Engineer: The target is an archaeal AMMECR1 domain-containing protein: MLAQIEGKTLLKIAVNAINKKRGLPKDNFLKEKKGVFVTLTMKGELRGCIGLPFPVKPLGEAVIEAAESAAYADPRFPPISEDEKKDLVTEVSVLSTPVPVKLEDIKKGDGVILEYGFRNALFLPQVWEELPGKQLFLEQLSIKAGLNPDDYKKANFKKFSVQAFKTE

The starting nanobody, numbered sequentially along its chain, is: QVQLVESGGGLVQAGGTLKLSCAASGSLRLFDRLAWYRQAPGKQRELVASITKSGRTNYADSVKGRFTISKDNAENTLYLRMNSLKPEDTAVYYCKAISRYFPDGGEYWGQGTQVTVSS

Analyst: Nothing here is measured; all structures and effects on binding come from computational prediction.

Engineer: In the binder, R29 of CDR1 rests against target E130, and I98 of CDR3 against target R76 and F77. Is R29→Y/I98→L expected to increase affinity?

Analyst: No, a decrease is expected, and the starting design remains the parent. The mutant has no reliable pose. Losing a positive charge near E130 or reshaping the side chain beside F77 could be responsible.

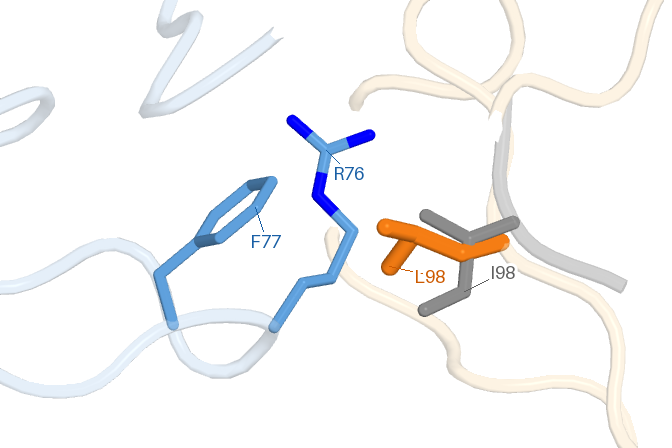
I98→L beside target R76 and F77, with the old side chain gray, the new one orange and target residues blue. Here and below, any dashes link polar atoms that lie close in one sampled model; only those that persist from model to model count as bonds in the text.

Engineer: Binder L30 touches target L131 and Q140, while R100 lies against target L46. Does L30→W/R100→D cost us any binding?

Analyst: Yes, a loss is predicted, and the binder cannot be placed with confidence. Tryptophan may be too bulky, and aspartate puts a short, charged group beside a hydrophobic leucine.

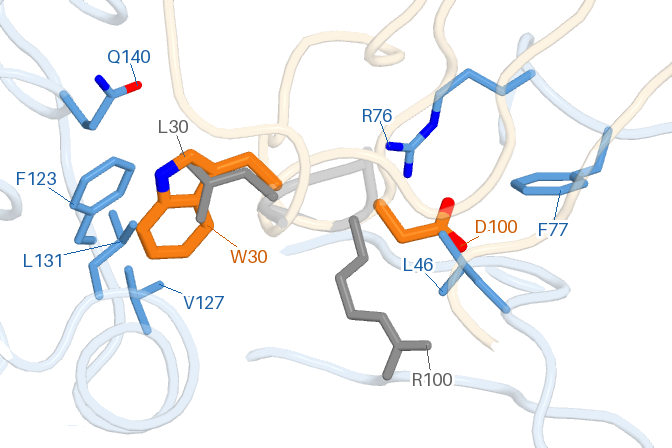
L30→W/R100→D laid onto the parent's pose, near target L46, V127 and L131.

Engineer: L30→T/R33→M changes that leucine again, along with a CDR1 arginine that only grazes target L46. Might this mutant bind more poorly?

Analyst: Yes, poorer binding is expected, again without a dependable pose. Threonine is shorter and more polar, so it may cover target L131 less well, though R33→M could also contribute.

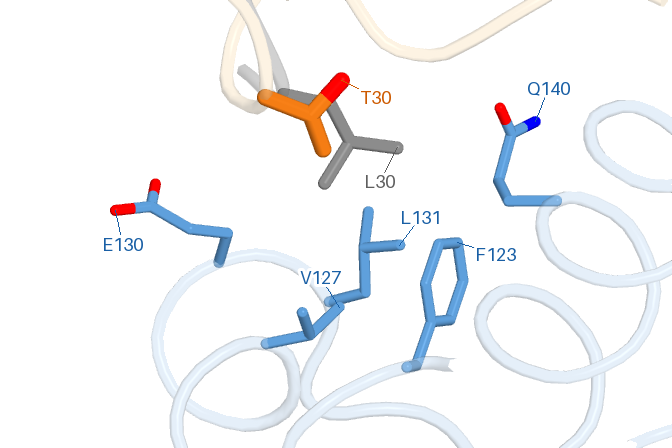
L30→T laid onto the parent's pose, near target V127, L131 and Q140.

Engineer: R56 in CDR2 forms a salt bridge with target E45. Y101 in CDR3 touches target Q126, V127 and E130, with a backbone hydrogen bond to K144. Should R56→L/Y101→W raise affinity?

Analyst: No real change is expected, so the parent stays. L56 hardly reaches E45, and W101 keeps all but the E130 contact. The salt bridge seems dispensable, unless tryptophan offsets its loss.

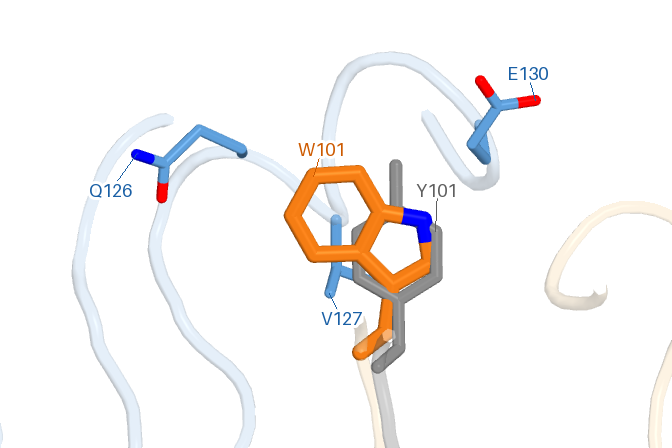
Y101→W beside target Q126, V127 and E130.

Engineer: Further along CDR3, P103 sits on target F37 and G106 brushes target R76. Is there a binding cost to P103→D/G106→K?

Analyst: No, a large gain is predicted, and this becomes the parent. D103 forms a salt bridge with R76, and binder E107 now leans on that arginine too. K106 still only brushes it. The new charge pair is the likeliest explanation, but neither substitution appears alone.

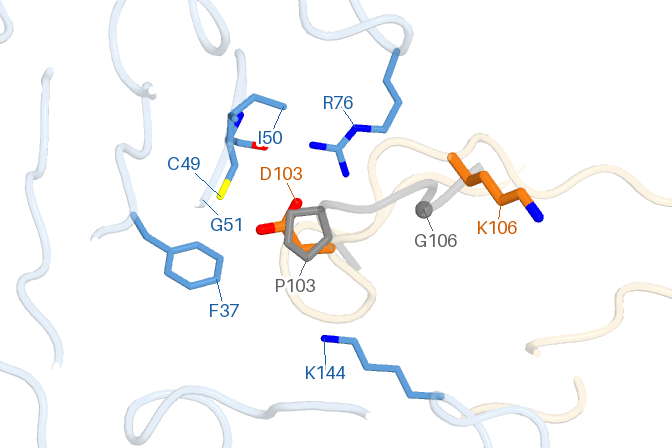
P103→D/G106→K near target F37, R76 and K144.

Engineer: S27 in CDR1 touches target Q140 and makes a backbone hydrogen bond to it. R100 now contacts target L46 and C49. Might S27→A/R100→V bind more poorly?

Analyst: Yes, it should bind less well, so we drop it. Both new residues keep those contacts, but binder T52 loses its hydrogen bond to target E45. Perhaps the shorter valine lets that side of the interface settle differently.

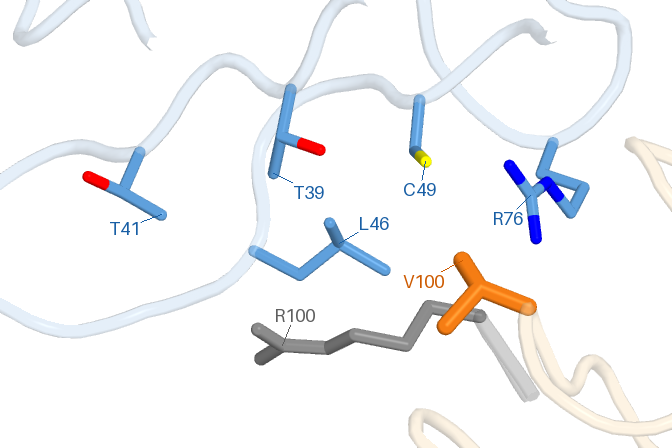
R100→V near target T39, L46 and C49.

Engineer: In this parent, L30 touches target E130, L131 and Q140, and G105 skims target P75 and R76. Is L30→Y/G105→V expected to improve affinity?

Analyst: No, a large decrease is expected, with no trustworthy pose. The ring may not fit where leucine does, or valine may forbid a backbone turn that glycine allows.

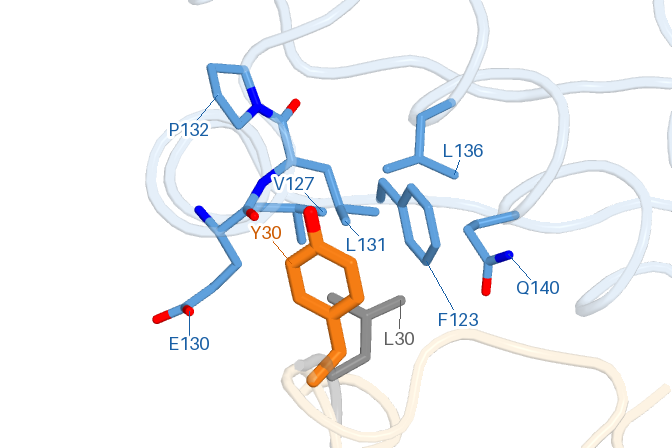
L30→Y laid onto the parent's pose, near target E130, L131 and Q140.

Engineer: Binder S99 makes a backbone hydrogen bond to target R76, which E107 also touches. Do we pay anything for S99→Q/E107→D?

Analyst: No, predicted binding holds about level, and the parent is unchanged. Q99 keeps the backbone bond, while the shorter D107 scarcely reaches R76. Binder Y101 gains target F37, C49 and L124, but I98 leaves R76, and T52 and S54 lose their hydrogen bonds to target E45. These shifts may cancel.

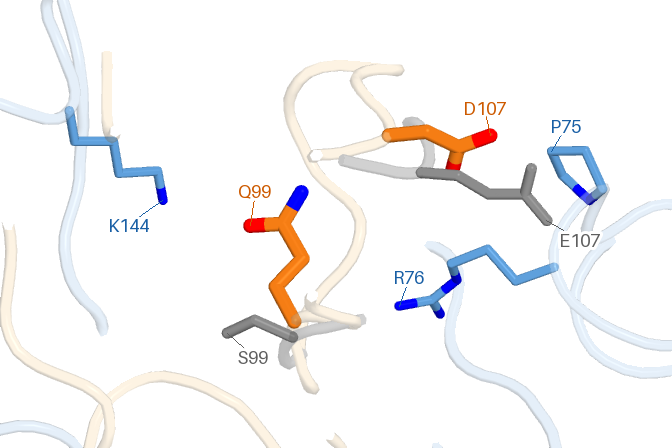
S99→Q/E107→D near target P75, R76 and K144.

Engineer: D32→I/E107→D pairs the same change beside target R76 with one in CDR1, where D32 lies against target L46. Might binding be poorer?

Analyst: Yes, much poorer binding is expected, and the pose is uncertain. Since the previous mutant tolerates E107→D, suspicion falls on D32→I. Isoleucine looks a natural partner for leucine, but the aspartate may help shape its loop.

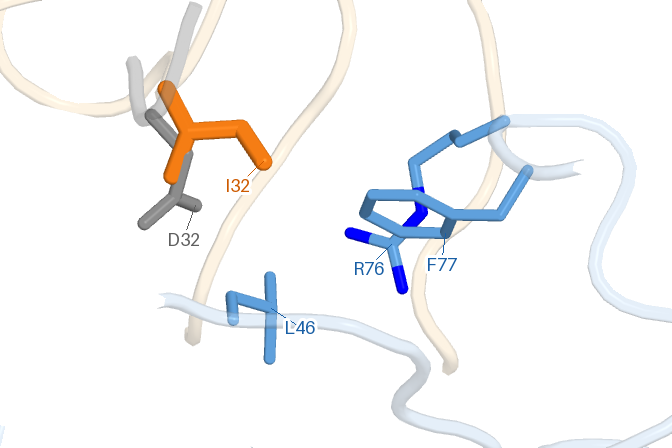
D32→I near target L46, R76 and F77.

Engineer: Binder F102 nestles against target F123 and K144, and K106 is at the fringe of target R76. Should F102→G/K106→R increase affinity?

Analyst: No, a steep drop is predicted. The binder shifts, G102 only grazes target F37, and R106 has no lasting contact. Binder D32 leaves target L46 for a salt bridge with R76, and T52 comes away from target E45. The missing ring probably serves as an anchor.

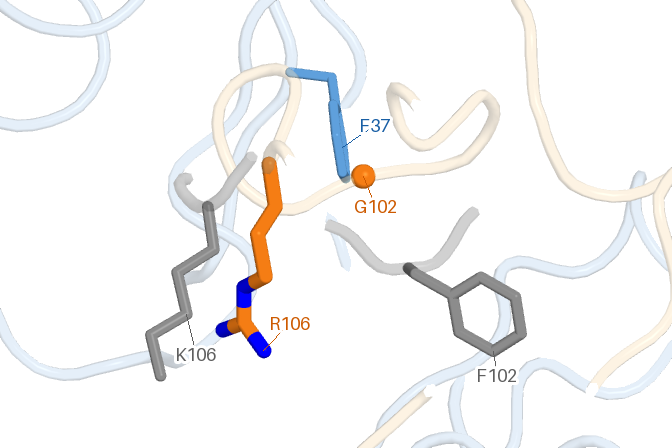
F102→G/K106→R near target F37, with the parent laid onto the new pose.

Engineer: Y101→F/K106→G removes a hydroxyl from the binder ring on target Q126 and V127, and the lysine skirting target R76. Does that cost binding?

Analyst: Yes, the prediction is weaker binding. F101 keeps the tyrosine's contacts, including the backbone bond to target K144, but G106 makes no stable contact and binder F102 loses target F123. Either the hydroxyl or the lysine may help position CDR3.

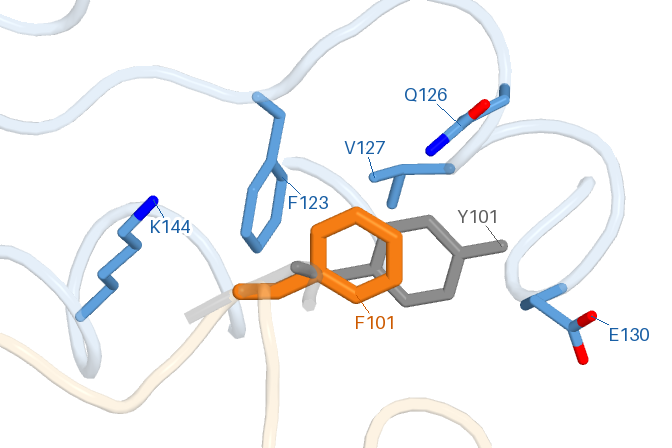
Y101→F near target F123, Q126, V127 and K144.

Engineer: Back in CDR1, S27 meets target Q140, while F31 has no consistent target contact. Might S27→L/F31→M bind more poorly?

Analyst: No, it should bind better, and it becomes the parent. L27 keeps the Q140 contact and backbone bond and also reaches target L136. Binder F102 gains target I143, and D103 packs against target R76. Added hydrophobic contact plausibly helps, although M31, still not engaging the target, could act indirectly.

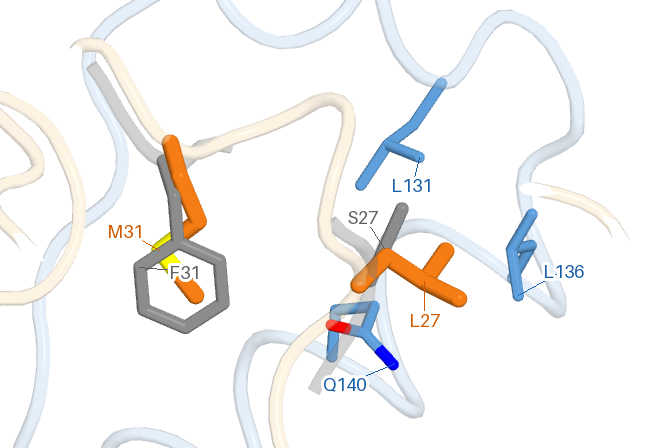
S27→L/F31→M near target L131, L136 and Q140.

Engineer: Binder L27 now touches target L136 and Q140, and F102 touches target F123, Q140, I143 and K144. Is L27→K/F102→Y expected to increase affinity?

Analyst: Yes, an increase is expected, making this the parent. Y102 stays on F123 and K144, gives up I143 and hydrogen-bonds to Q140. K27 spans target L131, L136 and Q140, while the backbone bond to Q140 passes to binder S25. Binder R29 trades L131 for target E130, and L30 trades Q140 for target V127. Lysine's long carbon chain probably stands in for leucine while the tyrosine hydroxyl adds a polar link.

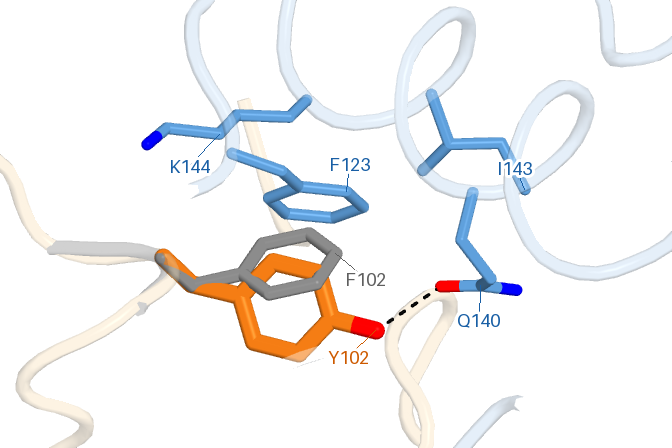
F102→Y near target F123, Q140, I143 and K144.

Engineer: Binder L30 lies on target V127, E130 and L131, and S99 still bonds through its backbone to target R76. Is binding sacrificed with L30→M/S99→P?

Analyst: Yes, a large loss is predicted. M30 exchanges E130 for target F123, and P99 keeps the backbone bond. Binder R29 loses E130, T52 loses its bond to target E45, and the bond to target Q140 returns from S25 to K27. Proline may strain CDR3, or methionine may displace CDR1.

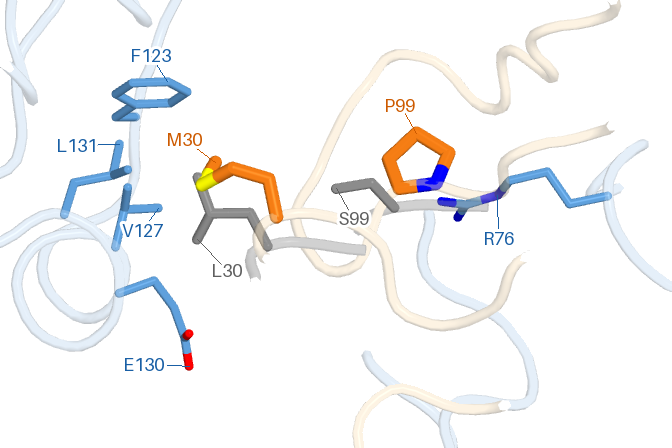
L30→M/S99→P near target R76, F123, V127 and L131.

Engineer: Binder I98 covers target R76 and F77, and R100 covers target L46 and C49. Might I98→D/R100→L weaken binding?

Analyst: Yes, far weaker binding is expected, with no convincing pose. Aspartate could pair with R76 in principle, but it suits F77 poorly. Every replacement at 98 or 100 belongs to a weaker mutant, which suggests these sites need particular shapes, although each comes with a second substitution.

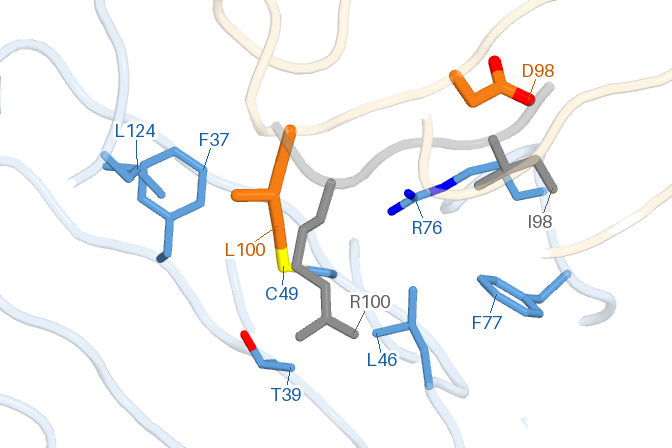
I98→D/R100→L near target L46, C49, R76 and F77.

Engineer: Binder Y102 touches target F123 and K144 and hydrogen-bonds to Q140, while K106 brushes target P75 and R76. Should Y102→F/K106→G raise affinity?

Analyst: No, a large decrease is expected. F102 touches all three partners but lacks the hydrogen bond, and G106 has no persistent contact. Binder L30 loses target V127, and K27 regains its backbone bond to Q140. The hydroxyl may matter, but both mutants with K106→G are predicted weaker, so the lysine may too, for reasons its contacts don't explain.

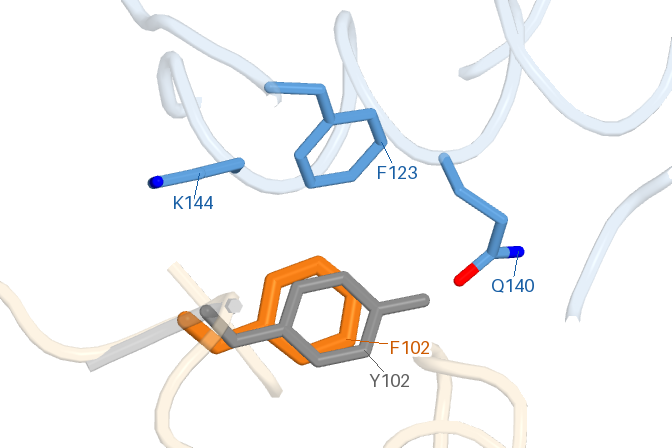
Y102→F near target F123, Q140 and K144.

Engineer: L30→Y/S99→Q alters the binder leucine on target V127, E130 and L131, and the serine bonded to target R76. Does it cost us binding?

Analyst: Yes, a heavy loss is predicted, and no pose is reliable. S99→Q is tolerated in an earlier mutant, whereas both containing L30→Y fare much worse, so the ring is the likelier cause.

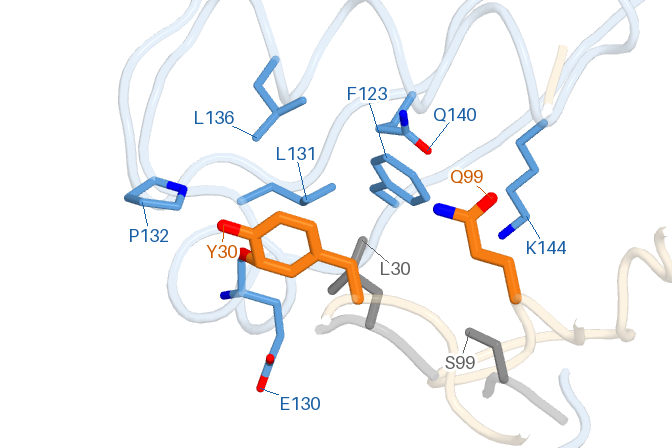
L30→Y/S99→Q laid onto the parent's pose, near target F123, L131 and K144.

Engineer: Which design is best overall?

Analyst: The last parent, carrying S27→K/F31→M/F102→Y/P103→D/G106→K. It has a confidently modelled interface and is predicted to bind far better than the start: QVQLVESGGGLVQAGGTLKLSCAASGKLRLMDRLAWYRQAPGKQRELVASITKSGRTNYADSVKGRFTISKDNAENTLYLRMNSLKPEDTAVYYCKAISRYYDDGKEYWGQGTQVTVSS

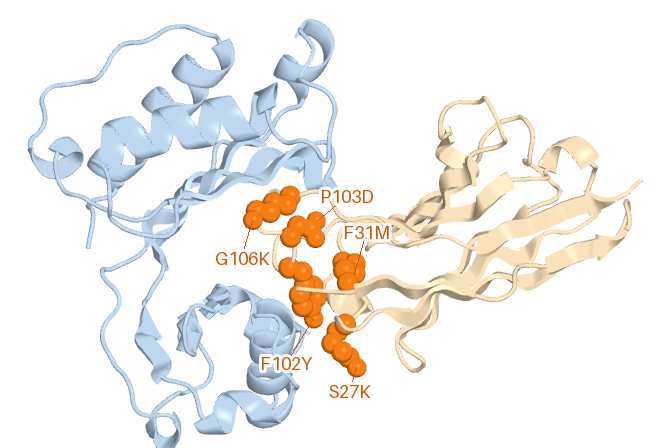
The final complex, target pale blue and binder pale orange, with side chains that differ from the start as orange spheres.

Engineer: What does this target want from a binder?

Analyst: The predictions favor a CDR3 that combines packing with charge pairing. That means isoleucine at 98 on target R76 and F77, arginine at 100 along target L46 and C49, and an aromatic ring at 101 on target L124, Q126 and V127. Tyrosine at 102 links target F123, Q140 and K144, while aspartates at 103 and 104 pair with target R76 and K144 respectively.

In CDR1, they favor a long side chain at 27 reaching target L136, leucine at 30 on target V127 and L131, and aspartate at 32. In CDR2, T52 and S54 hydrogen-bond to target E45, and K53 pairs with target E130.

Positions 56 and 107 appear more forgiving. Because substitutions come in pairs, individual blame is uncertain, but the predictions argue against replacing L30, D32, I98 or R100, putting proline at 99, or putting glycine at 102 or 106.